The target is the transcription factor Pcc1 from the Asgard group.

Target sequence: MRVNEMRVQAINSIDMTLKFQLSDSKTCNLLYDALALESGYNPNDRAQAQLKIYNNLLILEIHAKDPISARASINSFMKWIDLSLQIISITGKNKI

Starting nanobody, numbered sequentially along the chain: EVQLVESGGGLVQAGGSLRLSCVASGISIERLVLAWYRQPPGNERDWVATIVSSRTKYADSVKGRFTVSRDNAKNTLYLQMNSLEPEDTATYYCWDNNNRIWGQGTLVTVSS

Predicted structure:
């Protein structure tokens, strides 16, 4: 805490692109719908996220101001992805 | 090119209501993650509400008073503001999160 208050940060931005290749477009659209609300609720946070979708490809872009925020954002989205895939599997839509 | 244009701002007395519109051009809003933000005079831009499809999320300060909605046929995002308070005075912006595009804003002034 005290060190961060007193210093200019060495890393001022981190841009990450995660590409998820899914087995079918229906699963891809379901995953998009599950993540979309979380991706856009607060651009003033130290990490922002955007989603894009192309056929069976889901792209998650994360733009963070520091490594701590980057890690928190990735962890949050991976938890949502894991939960969403579990729900899709339970509903009998799992074709993997 | 993609553009977002807000309208509907103005002067309103405390307790009153106002509906803001954000018309999109160059892109269909149907699958977009759209949001409203507001910037009070001399302050940072604050998140107000987000909508994707029929799902919505609101800042605690506006929950129960503001409703975000959209009309896909008119390619328009709305913000219905009820029980307005002087603290709601701000420039309101619509935001296309997928493409990272801001509108130009519409001013809402709530007088006591």

All the structures and effects described here are computed predictions about the binding interface, not measurements.

The first trial puts tryptophan in place of the binder's Lys57, a CDR2 residue that rests on the target's Leu37 and forms a salt bridge with Glu38. We'd expect binding to be much weaker than for the starting design, which remains the running best. No reliable pose emerges, but trading a charge partner for a bulky neutral ring is a plausible cause.

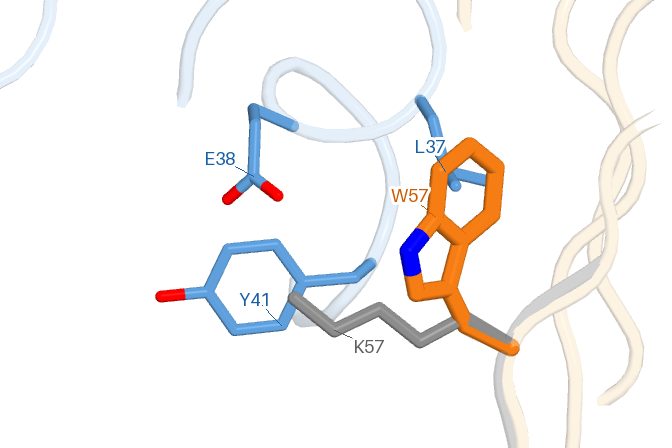
Tryptophan (orange) in place of Lys57 (gray), laid onto the earlier design's pose beside the target's Leu37, Glu38 and Tyr41 (blue). Dashes in these pictures mark polar contacts in a single prediction; a bond that most other predictions lack is treated as absent in the text.

Next comes glutamine in place of Asn98, in CDR3, which hydrogen-bonds to the target's Tyr32 and the backbone of Leu51. Predicted binding worsens. Glutamine keeps those bonds and also reaches the target's Lys52, so the contacts don't explain the drop.

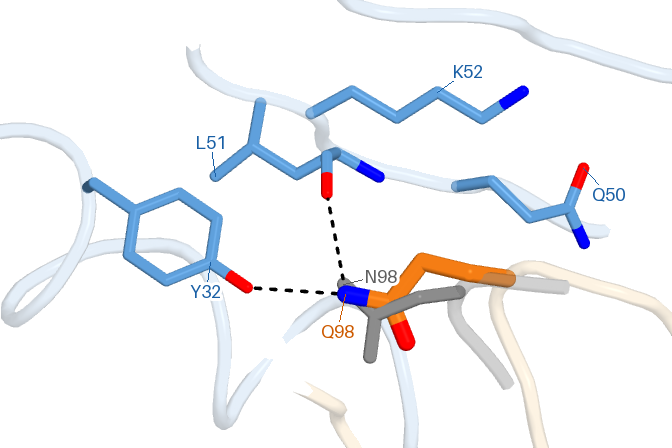
Glutamine in place of Asn98, with the target's Tyr32, Leu51 and Lys52.

The third trial puts glycine in place of both Val33 and Ala35 in CDR1, and isoleucine in place of Arg100 in CDR3. Val33 packs against the target's Ala36, Ala35 grazes Gly40, and Arg100 lies on Gln50 and hydrogen-bonds to His63. Computationally, this binder compares very unfavorably with the running best. Its pose is uncertain, and no one replacement can be blamed.

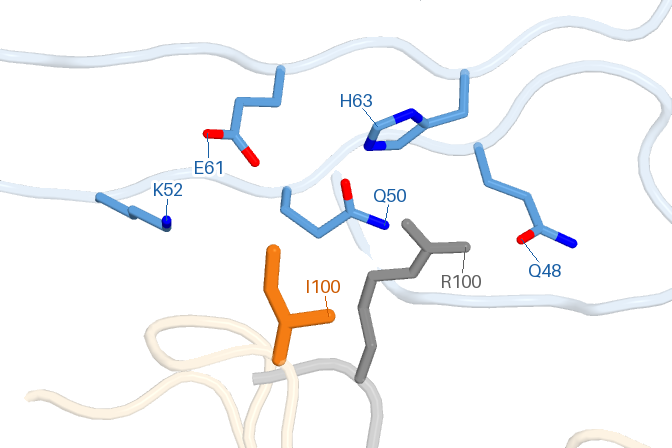
Isoleucine in place of Arg100, with the target's Gln50, Glu61 and His63.

The fourth trial has arginine in place of Ala35, glutamine in place of Thr56 and tryptophan in place of Asn98. Ala35 and CDR2's Thr56 only brush the target's Gly40 and Leu37, respectively, while Asn98 bonds to Tyr32 and Leu51. We'd expect stronger binding, and this becomes the running best.

Arg35 reaches a target loop, hydrogen-bonding to Ser39 and the Gly40 backbone and packing against Tyr41. Trp98 lies across the target's Lys52, Ile53 and Tyr54, while Gln56 makes no lasting contact. In the binder's framework, Tyr37 now engages the target's Tyr41, and Glu44 bonds to its Asn44. These gains seem to outweigh some lost hydrogen bonds, though this trial cannot divide the credit.

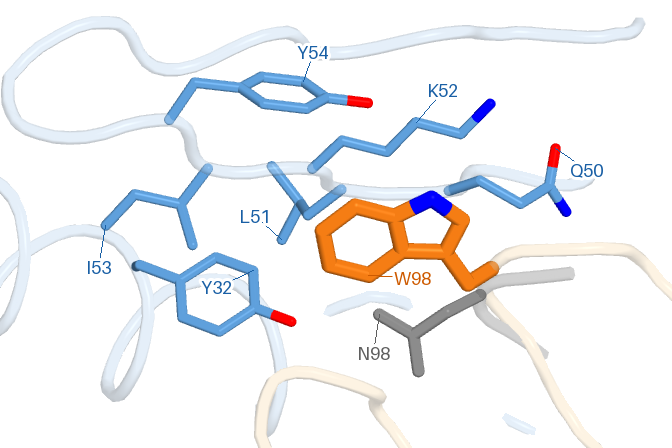
Tryptophan in place of Asn98, with the target's Lys52, Ile53 and Tyr54.

On that design, proline goes in place of Leu32, a CDR1 residue that hardly meets the target's Tyr32. Predicted binding improves, making this the running best. Proline makes just as little contact, but the binder's Arg31 gains a salt bridge to the target's Asp33. The binder's Asn97 and Trp98 also settle against Gln50, with Trp98 leaving Tyr54. Proline restricts the backbone, so it may help by holding CDR1 in a useful shape.

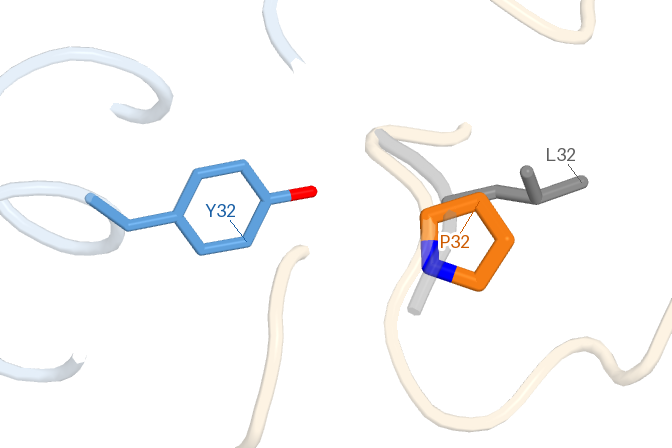
Proline in place of Leu32, beside the target's Tyr32.

The sixth trial tries tyrosine in place of Pro32, tryptophan in place of Val52 and histidine in place of Arg100. Pro32 skims the target's Tyr32, CDR2's Val52 sits on the helix at Tyr32, Ala36 and Leu37, and Arg100 rests on Gln50 and His63. The modelled binder fares far worse than the running best.

The new tyrosine reaches the target's Gln50 and Lys52, and Trp52 adds a bond to Asp33, but His100 keeps only His63. The pose shifts, and the binder's Arg31 and Ser53 lose hydrogen bonds to the helix. The larger rings may be pushing the binder out of position.

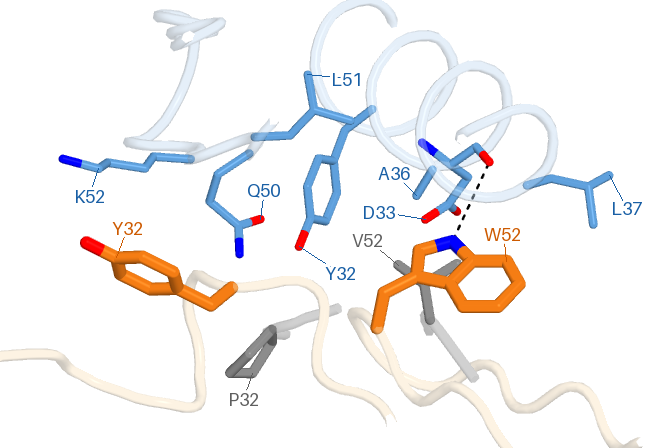
Tryptophan in place of Val52 and tyrosine in place of Pro32, with the target's Tyr32, Asp33, Leu37, Gln50 and Lys52.

The next trial combines glutamate in place of Arg55, valine in place of Trp98 and lysine in place of Arg100. Arg55, in CDR2, leans on the target's Leu37, and Arg100 on Gln50 and His63. Trp98 by now covers the strand residues Gln50, Leu51, Lys52, Ile59 and Glu61. We'd expect much weaker binding. Glu55 still touches Leu37, but Lys100 loses His63 and Val98 merely grazes the target's Tyr32. Uncovering the strands is a likely cost, though it isn't isolated here.

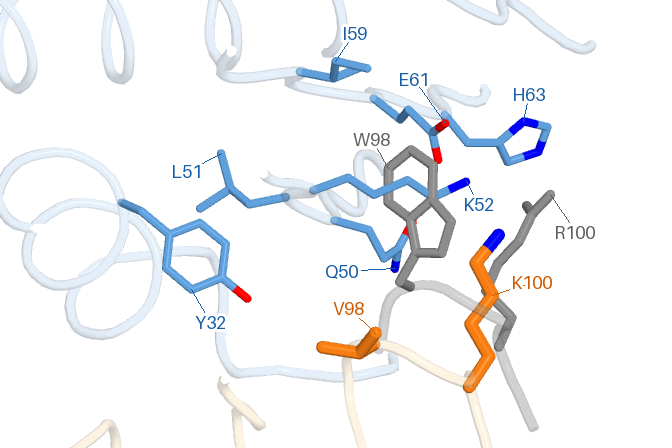
Valine in place of Trp98 and lysine in place of Arg100, with the target's Gln50, Lys52, Ile59 and His63.

The eighth trial makes a single replacement, tyrosine in place of Arg100, which lies on the target's Gln50 and His63. Predicted binding worsens sharply. Tyrosine retains only Gln50, and the nearby Trp98 loses its hold on the target's Gln50, Leu51 and Ile59. Arginine's long side chain may both reach His63 and help keep the tryptophan seated.

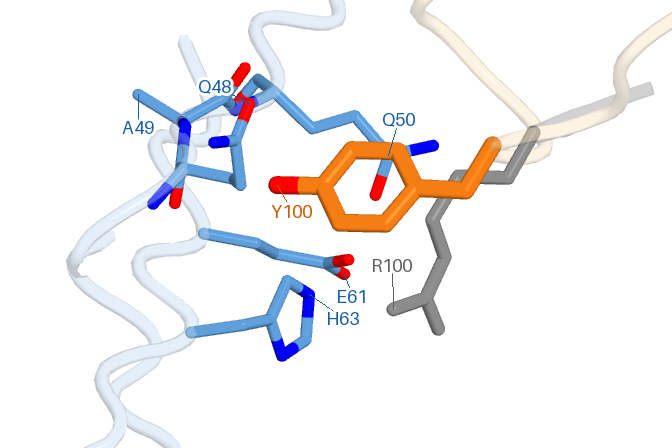
Tyrosine in place of Arg100, with the target's Gln50 and His63.

Now isoleucine goes in place of Val52, aspartate in place of Asn97 and phenylalanine in place of Arg100. Val52 rests on the target helix and Arg100 on Gln50 and His63, while CDR3's Asn97 touches Gln50 and hydrogen-bonds to the backbone of Ala49 and Leu51. Computationally, this binder falls far short of the running best. Without a trustworthy pose, the cause stays open, although aspartate does lack asparagine's side-chain hydrogen-bond donor.

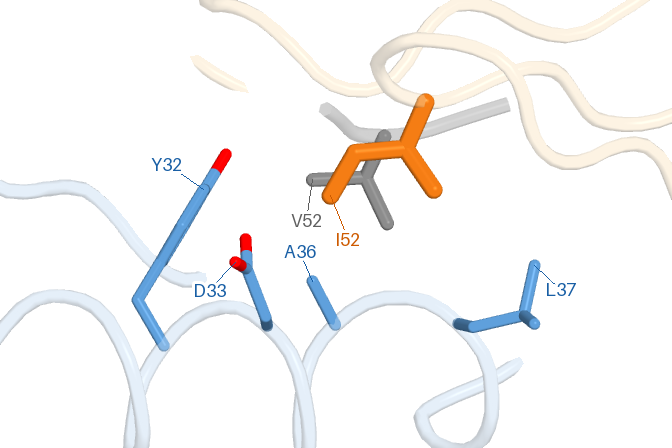
Isoleucine in place of Val52, with the target's Tyr32, Ala36 and Leu37.

The tenth trial restores alanine in place of Arg35, which grips the target loop at Ser39, Gly40 and Tyr41. We'd expect binding to be far weaker. Alanine makes no steady contact, and the binder also loses Trp47's packing on Tyr41 and Arg31's salt bridge to Asp33. This isolates Arg35's contribution, which probably comes from having the reach and the donors to engage the loop.

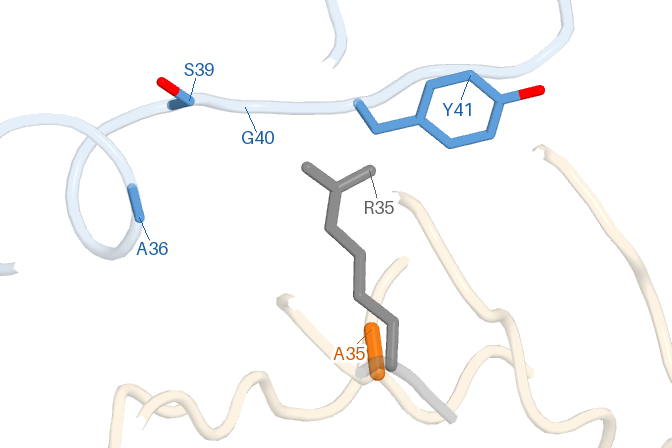
Alanine in place of Arg35, with the target's Ser39, Gly40 and Tyr41.

Then comes valine in place of Arg35, with tyrosine in place of Ser53 and aspartate in place of Asn97. The original residues hydrogen-bond to the target's loop, its Asp33 and its strand backbone, respectively. Predicted binding drops steeply, and the pose cannot be placed with confidence. Losing Arg35 may be enough, so this says little about the other replacements.

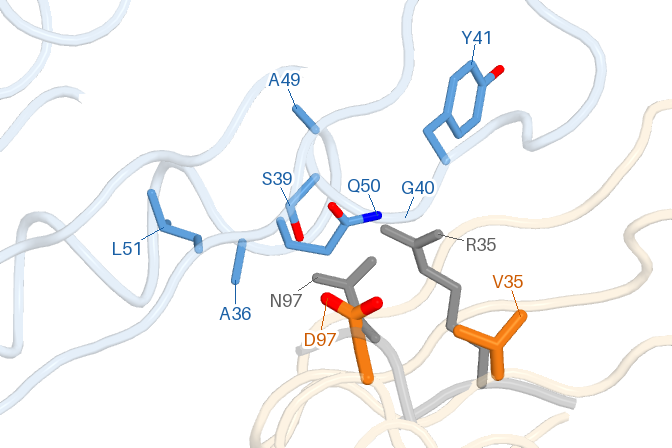
Aspartate in place of Asn97 and valine in place of Arg35, with the target's Ser39, Gly40, Tyr41, Ala49 and Leu51.

The twelfth trial returns asparagine in place of Trp98, the ring spread over the target's strands. The modelled binder compares very poorly with the running best. Asparagine recovers its bonds to the target's Tyr32 and Leu51 backbone, but these apparently cannot make up for the lost packing. So Trp98 also contributes in its own right.

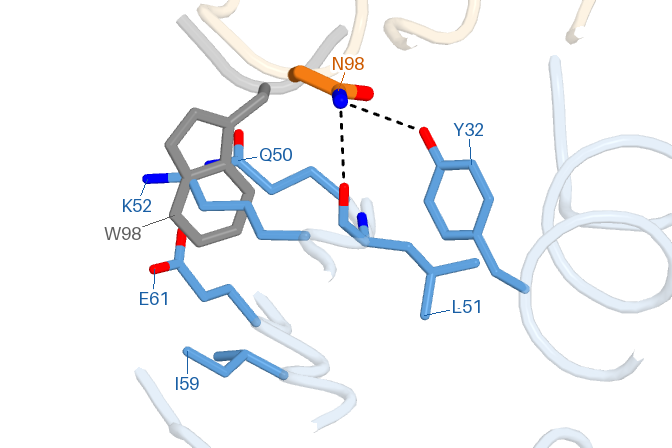
Asparagine in place of Trp98, with the target's Tyr32, Leu51, Lys52 and Ile59.

Next is tyrosine in place of Asn97, which bonds to the target's backbone at Ala49 and Leu51. We'd expect much weaker binding. Tyrosine keeps the Ala49 bond and adds one to Ser39, but loses Leu51. The binder's Arg35 also comes off Tyr41, and its Val33 off Ala36. The ring may crowd a spot better suited to a compact amide.

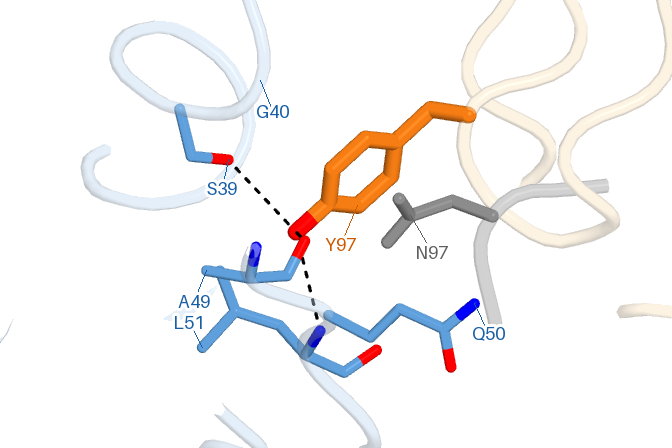
Tyrosine in place of Asn97, with the target's Ser39, Ala49, Gln50 and Leu51.

The fourteenth trial puts methionine in place of Trp98, over the target's Gln50, Leu51, Lys52, Ile59 and Glu61. Predicted binding worsens greatly. Methionine touches only Lys52, which suggests that hydrophobicity is not enough without the ring's breadth.

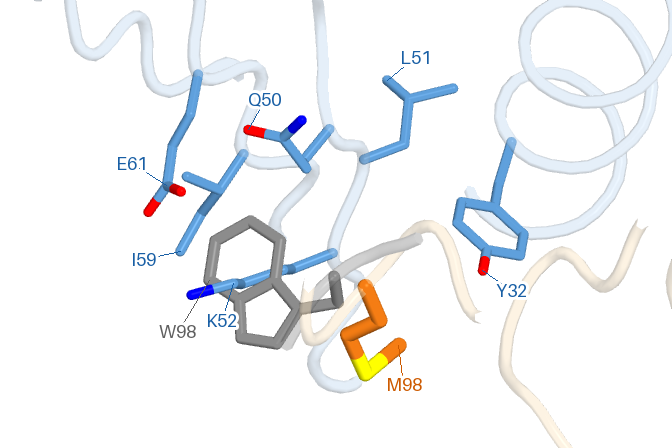
Methionine in place of Trp98, with the target's Gln50, Lys52, Ile59 and Glu61.

Another combination has alanine in place of Arg35, tyrosine in place of Arg55 and serine in place of Gln56. Arg35 holds the target loop, Arg55 packs against Leu37, and Gln56 at most brushes Leu37. Computationally, this binder does far worse than the running best. The new CDR2 residues meet Leu37 much as before, while Ala35 lets go of the loop. That replacement was already costly alone, so the other two are hard to judge.

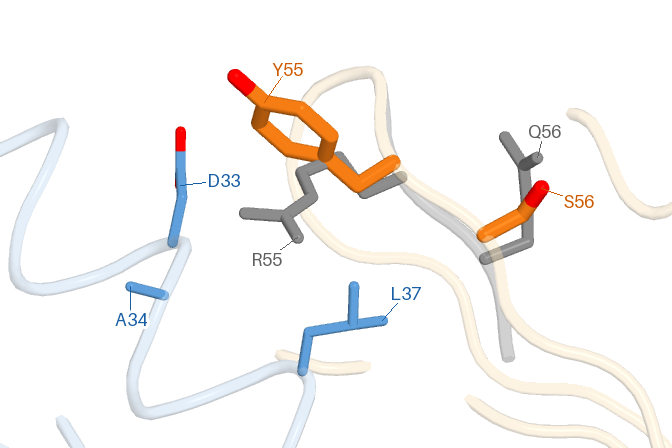
Tyrosine in place of Arg55 and serine in place of Gln56, with the target's Asp33, Ala34 and Leu37.

The sixteenth trial puts glutamine in place of Trp98, again changing the residue that covers the target's strands. We'd expect binding to be far weaker. Like methionine, glutamine meets only the target's Lys52, and is probably too narrow to cover the patch.

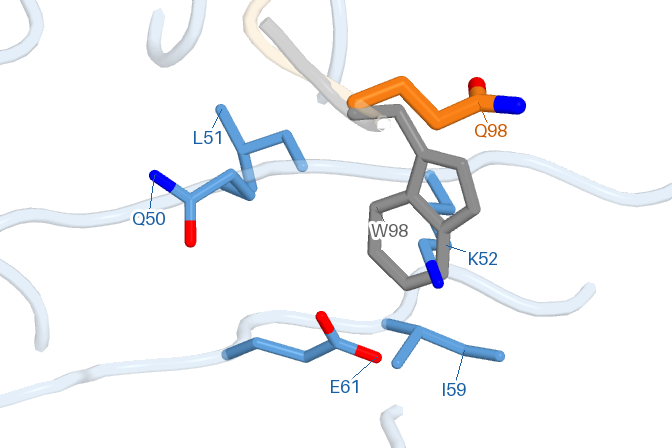
Glutamine in place of Trp98, with the target's Gln50, Lys52, Ile59 and Glu61.

The best design overall comes from the fifth trial and carries Pro32, Arg35, Gln56 and Trp98. It is predicted to bind far better than the starting nanobody, with moderate confidence in the modelled interface.

Final sequence: EVQLVESGGGLVQAGGSLRLSCVASGISIERPVLRWYRQPPGNERDWVATIVSSRQKYADSVKGRFTVSRDNAKNTLYLQMNSLEPEDTATYYCWDNWNRIWGQGTLVTVSS

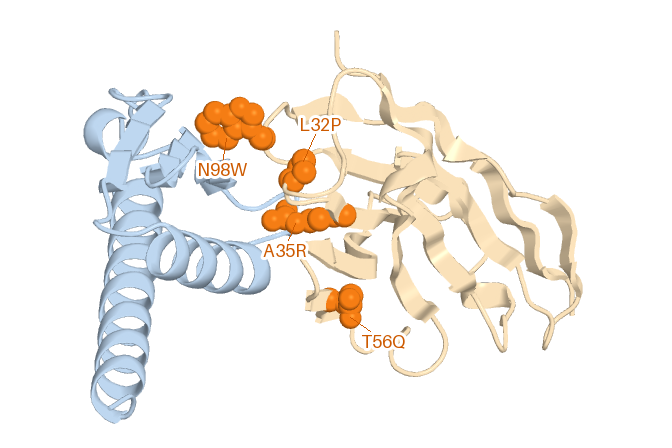
The final complex, with the target in pale blue, the binder in pale orange and the side chains that differ from the start as orange spheres.

The predictions favor a binder that engages Pcc1's strands, loop and helix together. On the strands, they favor a broad aromatic at binder position 98, a compact asparagine at 97 to bond with the target's backbone, and arginine at 100 to span its Gln50 and His63. At the Ser39 to Tyr41 loop, they favor a long hydrogen-bond donor, Arg35, with the framework's Tyr37 and Trp47 packed against the target's Tyr41.

Along the helix, the favored design pairs the binder's Arg31 and Lys57 with the target's Asp33 and Glu38, and rests small hydrophobic valines at 33 and 52 against it, though of these only Lys57 was changed on its own. Proline is preferred to leucine at binder position 32, and Gln56 has no demonstrated role. The replacements to avoid, by these predictions, are a short side chain at 35, a small or narrow one at 98, and bulky rings at 57, 97 or 100.